Side-chain requirements of a minibinder against the bacteriophage Gp15 protein

The site considered on the bacteriophage Gp15 protein from Eubacteriales posed a problem of mixed chemistry. Its helices presented aromatic and aliphatic side chains beside a loop containing aspartates, so a binder had to cover nonpolar surface while accommodating nearby charge. None of the binders described was made or assayed, and all structures and outcomes were computed.

Target sequence: MKSRESEDPCYDLIDDFDLIVSSFQTQYGIRLSREMPGMKWDEFKDLLHGLNEKTPLGRVVAIRSETDREILKTFGKREHKIRREWRAKQVKTVTAKQQEQALKAIQNAFKEMAGGGD

Starting binder sequence: DNEMYAAVKMLLSQGLIDDSEAISLAVIIKRAEENPEELGGFDFESLEEVDAFLEKTSLSPQEKRLLRKALIAKIFYLRERERARRQ

Modelled complex:
Amino acid sequence: MKSRESEDPCYDLIDDFDLIVSSFQTQYGIRLSREMPGMKWDEFKDLLHGLNEKTPLGRVVAIRSETDREILKTFGKREHKIRREWRAKQVKTVTAKQQEQALKAIQNAFKEMAGGGD
Amino acid sequence: DNEMYAAVKMLLSQGLIDDSEAISLAVIIKRAEENPEELGGFDFESLEEVDAFLEKTSLSPQEKRLLRKALIAKIFYLRERERARRQ
């Protein structure tokens, strides 16, 4: 499977979850905190990908993903802050050692419980 | 709860949950934030506390299994963060 580097959807499901919640409310009138247990995953994905640029998430994704030089010239401080913060998240802020040790501990904990769950 | 979302991301990065499960967890966490009296806080120190808490909830069995994973991951994440801070 081959994808462009820019195939990045320019959002993160967890980091941007509040924007997703707000956007579902704005565009569809859906409160995810109450309706998601009954929504199938494929339906959620279709609705997520159907969000337009007038929604909170859609506005942010449009700003993060913009590549047109003429449009970029119109960006002010707010838009540049959004883009800068997104790029910084892509670099990662937690030290590699701390994250690796935490991940090992979590993996070992689940392995121990699976073996000890008898 | 910022640590709960961190725990979800860590589980996802290790392949211990998939995207669908991660969103289901995010919804549960959001419900807890909106209804603290119903689901309370997620500040536990042991598996016994986690299991006792989950037994009292009205969550579905699947939701309980997912939330249990996230609560355990949070406990170990915080333990590792505390150990690193002492160094």
């Amino acid at each position: 499977m081959k994808s462009r580097e820019s195939e990045d959807p320019c959002y993160d499901l967890i980091d941007d979850f509040d924007l997703i919640v707000s956007s579902f409310q704005t565009q569809y009138g859906i409160r995810l905190s109450r309706e998601m247990p009954g929504m199938k995953w494929d339906e959620f994905k279709d609705l997520l990908h159907g969000l337009n640029e007038k929604t909170p998430l859609g506005r942010v994704v449009a700003i993060r993903s913009e590549t047109d030089r003429e449009i970029l010239k119109t960006f002010g401080k707010r838009e540049h802050k959004i883009r800068r913060e997104w790029r910084a998240k892509q670099v990662k802020t937690v030290t590699a050692k701390q994250q690796e040790q935490a991940l090992k501990a979590i993996q070992n904990a689940f392995k121990e419980m699976a073996g000890g769950g008898d | 709860d910022n640590e709960m979302y961190a725990a979800v991301k860590m589980l996802l990065s290790q392949g211990l949950i998939d995207d669908s499960e991660a969103i289901s967890l995010a919804v549960i966490i959001k419900r807890a934030e909106e209804n603290p009296e119903e689901l309370g806080g997620f500040d536990f120190e042991s598996l016994e506390e986690v299991d006792a808490f989950l037994e009292k909830t009205s969550l579905s069995p699947q939701e309980k299994r997912l939330l249990r994973k996230a609560l355990i991951a949070k406990i170990f994440y915080l333990r590792e963060r505390e150990r690193a801070r002492r160094q």

The binder had 87 residues in four helices. Each mutant was built on the best design so far, the incumbent, and ranked against it. Mutations always refer to the binder.

The predicted consequence of V27K for complex formation was a large loss. In helix 2, valine had rested against target F17, S33 and M36, whereas the lysine mutant could not be placed reliably. A long, charged side chain probably suited this largely nonpolar patch poorly.

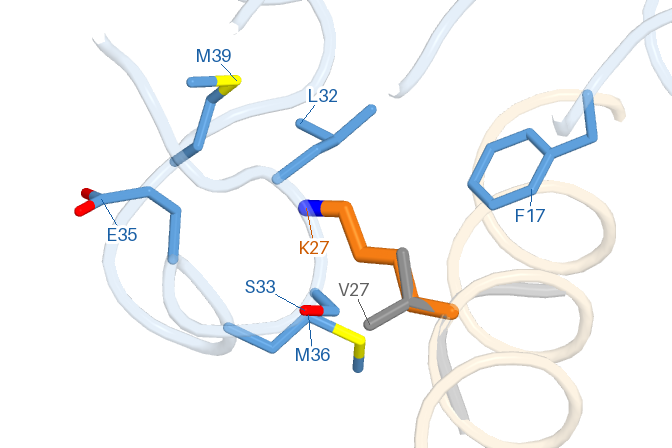
V27K near target F17, S33 and M36, with the old side chain in gray, the new one in orange and target residues in blue. The close-ups each come from a single predicted structure, whose polar contacts are dashed; the text goes by what most predictions agree on, which may be fewer bonds.

As a result of K9L, much of the predicted affinity was lost. The lysine in helix 1 had formed salt bridges with target D12 and D15 while lying against I14. Leucine gave no dependable binding geometry, which suggested that nonpolar contact could not replace charge pairing at this loop.

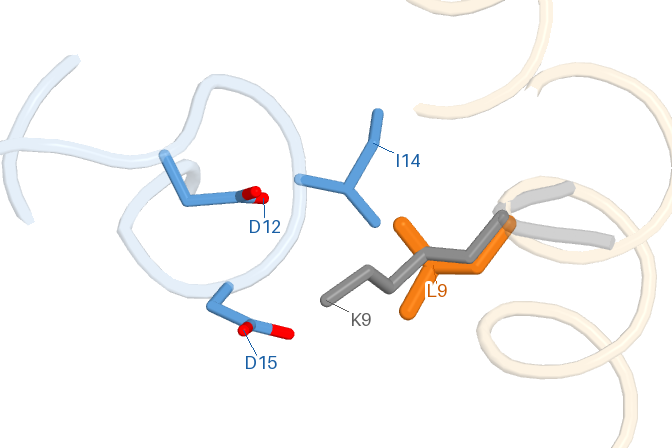
K9L, superimposed on the incumbent's pose, beside target D12, I14 and D15.

Once M10Y was made, the binder was expected to grip the target about as tightly as the incumbent. Tyrosine preserved the contacts of methionine with target L103 and I106 and added a hydrogen bond to the L103 backbone, while binder F76 reached target M113. These additions brought no evident advantage, and methionine was retained.

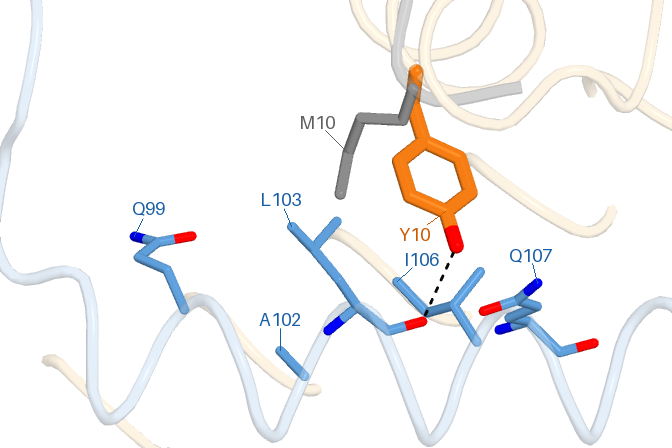
M10Y among target A102, L103, I106 and Q107.

In the model, A26F greatly weakened the interface. Alanine in helix 2 had sat against target F17, and with phenylalanine no convincing complex emerged. The rigid ring presumably found too little room.

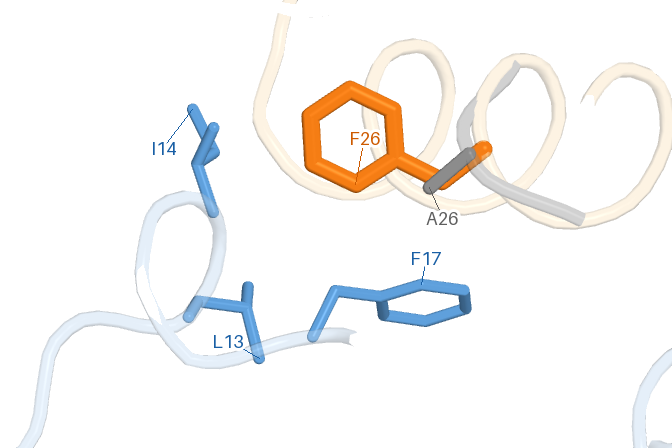
A26F beside target L13, I14 and F17.

A26M left an about equally good binder in the predictions. Methionine maintained the contact with target F17 and extended to I14. The position thus seemed to accept a larger side chain if it was flexible, although alanine stayed in the incumbent.

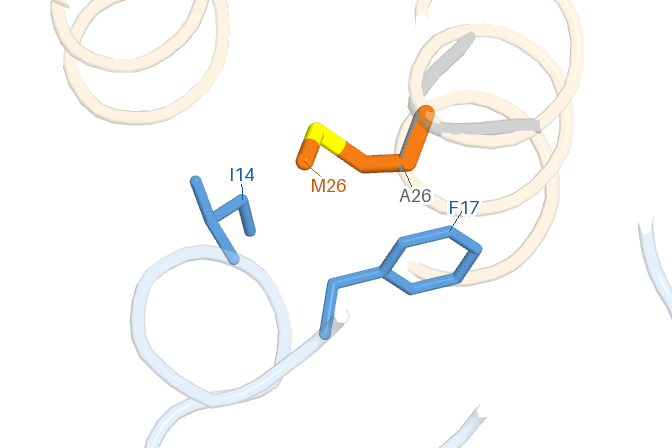
A26M with target I14 and F17.

For K9V, the computed effect on complex formation was a severe loss. Valine could not reproduce the salt bridges from lysine to target D12 and D15, and the mutant's placement was uncertain. As with leucine, removal of the positive charge was the likely cause.

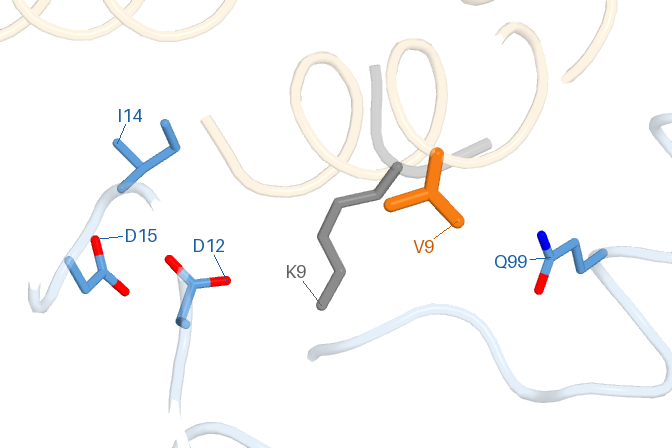
K9V near target D12, I14 and D15.

With L16I, predicted affinity was gained, and this mutant became the incumbent. Both isomers touched target F110 from the loop between binder helices 1 and 2, so the contacts did not explain the gain. Branching nearer the backbone may have steadied the loop.

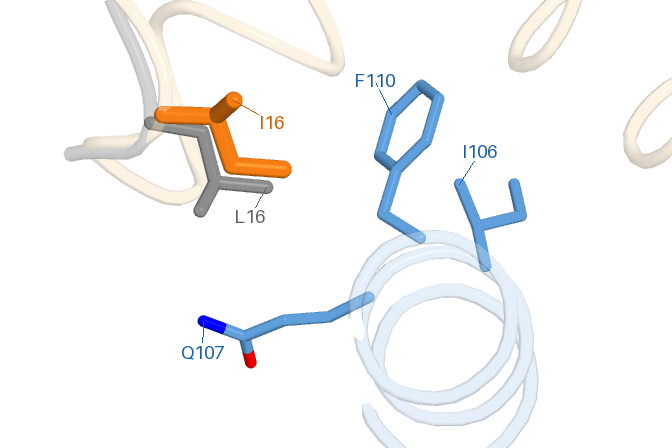
L16I alongside target I106, Q107 and F110.

After I23F, the modelled grip was looser than the incumbent's. Isoleucine in helix 2 had nestled among target L13, F17, M36, W41 and F44. Phenylalanine kept the aromatic partners and reached L32 but gave up L13 and M36, suggesting that this hydrophobic pocket also selected for shape.

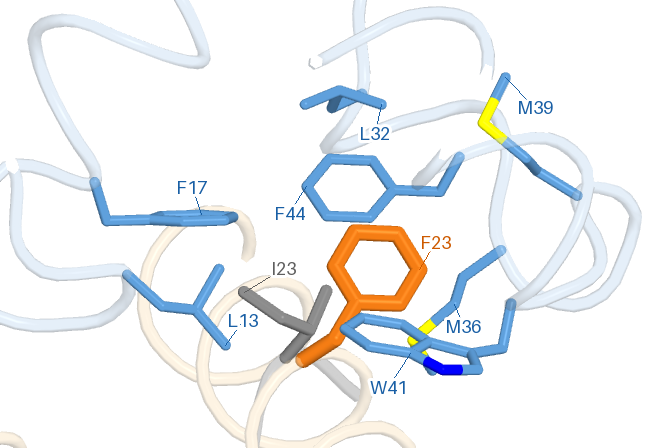
I23F among target L13, F17, L32, M36, W41 and F44.

According to the model, I16V left the strength of the interface about the same, and isoleucine was kept. Valine had no persistent contact with target F110, and binder M10 lost touch with target L103. This tolerance hinted that the branching common to valine and isoleucine mattered more here than reaching F110.

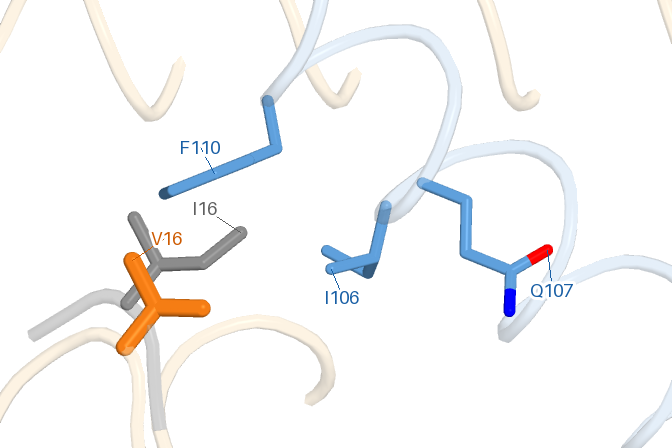
I16V near target I106, Q107 and F110.

E80F made for a weaker predicted binder. Glutamate in helix 4 had only grazed target A105, whereas phenylalanine lay against target L103. The new contact did not account for the decline, although the ring may have favored a less suitable alignment of the helices.

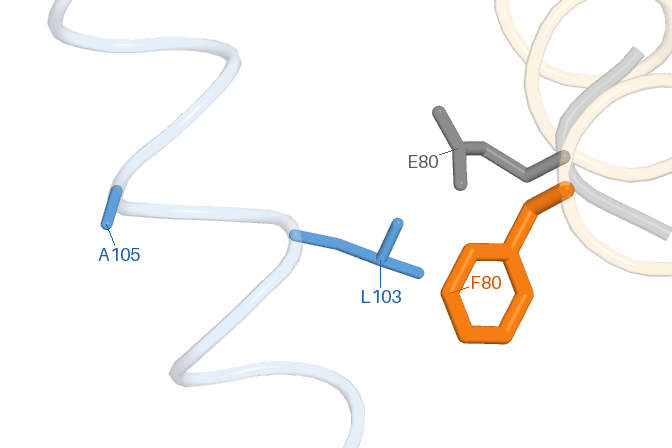
E80F with target L103 and A105.

The consequence of K9R for complex formation was a predicted loss. Arginine retained the salt bridge to target D12 and the contact with I14 but no longer engaged D15. The penalty was milder than for the uncharged replacements, implying that both the charge and the geometry of lysine contributed.

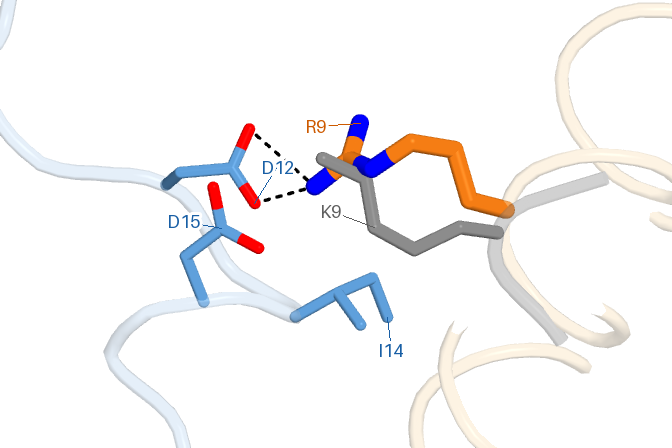
K9R beside target D12, I14 and D15.

When K9L was introduced into the incumbent carrying I16, computed affinity fell sharply. Leucine again removed the charge that had paired with target D12 and D15, and no trustworthy arrangement of the complex was found. The altered binder loop evidently offered no compensation.

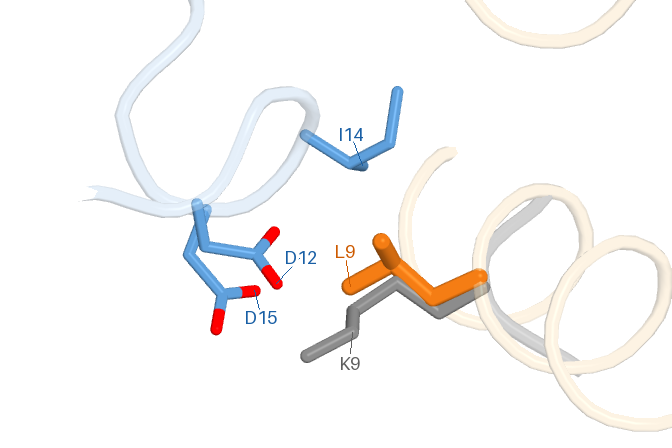
K9L, overlaid on the incumbent's pose, with target D12, I14 and D15.

With V27Y in place, the binder was expected to hold the target far more loosely than the incumbent did. Of valine's target partners, F17, S33 and M36, tyrosine kept only M36. Together with the lysine result, this pointed to a space best filled by a compact nonpolar residue.

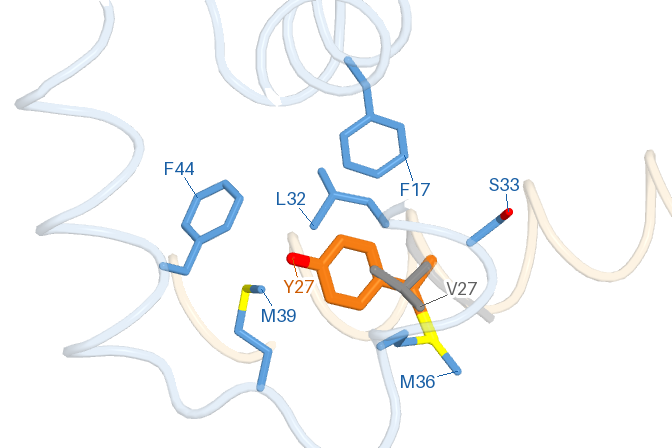
V27Y among target F17, L32, S33 and M36.

The model indicated that S20E strengthened the interface, and the mutation joined L16I in the incumbent. Serine and glutamate both lay against target W41 from the early part of helix 2, so the contacts gave no clear reason. The longer side chain may have covered the indole ring better while leaving its carboxylate in water.

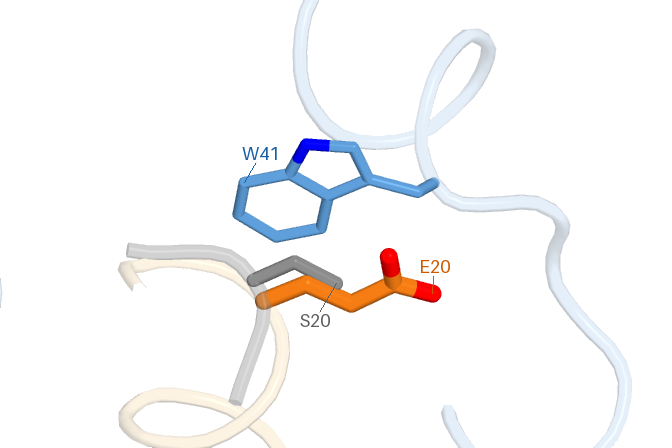
S20E next to target W41.

A84I yielded a binder predicted to be about as good as the incumbent and was not carried forward. Near the end of helix 4, its contact moved from target Q98 to Q101, and binder Y77 met target A102. Extra nonpolar bulk apparently mattered little at this edge of the interface.

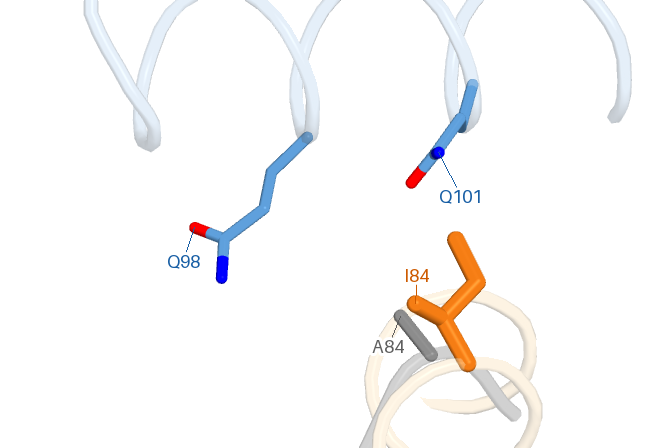
A84I near target Q98 and Q101.

For I23G, the modelled result was a heavy loss in complex formation. Glycine only brushed target L13, F17 and M36 and no longer reached W41 or F44. Binder D19 also lost target L13, although binder V27 gained target P37. Emptying the pocket, perhaps while loosening helix 2, appeared more costly than filling it with phenylalanine.

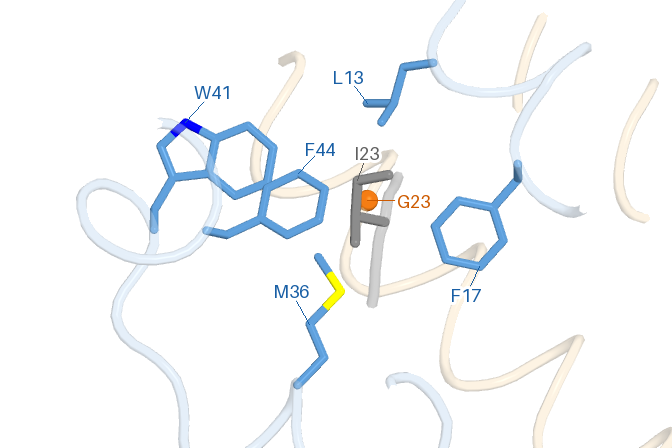
I23G among target L13, F17, M36, W41 and F44.

As a result of F76E, predicted affinity rose, and the mutation was adopted. In the incumbent, this helix 4 phenylalanine had touched only target A109, whereas glutamate lay along A105, I106 and A109. No salt bridge appeared, so the benefit may have come from a slimmer, more flexible side chain settling against the target helix.

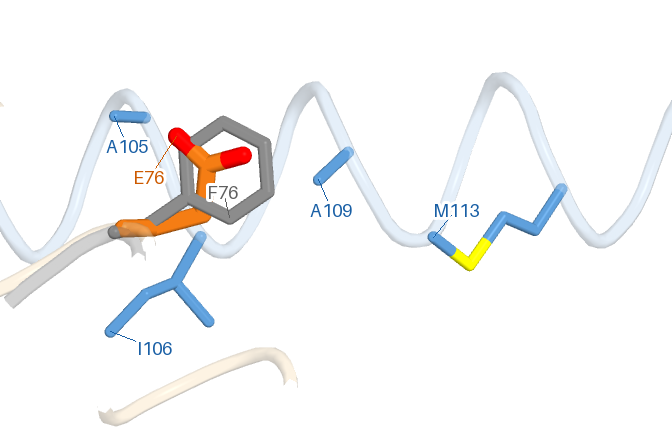
F76E alongside target A105, I106, A109 and M113.

The best design of the series was therefore L16I+S20E+F76E, which ranked far above the starting binder and had a confidently predicted interface.

Final binder sequence: DNEMYAAVKMLLSQGIIDDEEAISLAVIIKRAEENPEELGGFDFESLEEVDAFLEKTSLSPQEKRLLRKALIAKIEYLRERERARRQ

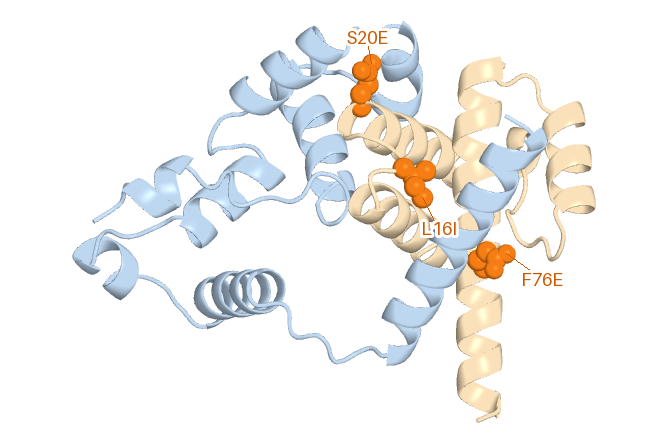
The final complex, with the target in pale blue, the binder in pale orange and the side chains of L16I+S20E+F76E as orange spheres.

Overall, the predictions favored a binder that met the target's hydrophobic patch with closely fitted aliphatic residues and its acidic loop with lysine. Binder I23 and V27 carried the nonpolar contact around target F17 and M36, while binder K9 bridged target D12 and D15. Around this core, the preferred binder residues were isoleucine or valine at 16, glutamate at 20 beside target W41, and glutamate at 76 along target A105, I106 and A109. Binder positions 10 and 84 tolerated the larger residues tried, as 26 tolerated methionine, without clear benefit. The predictions argued against aromatic rings at binder positions 23, 26, 27 and 80, glycine at 23, lysine at 27, and every replacement tried for K9, including arginine.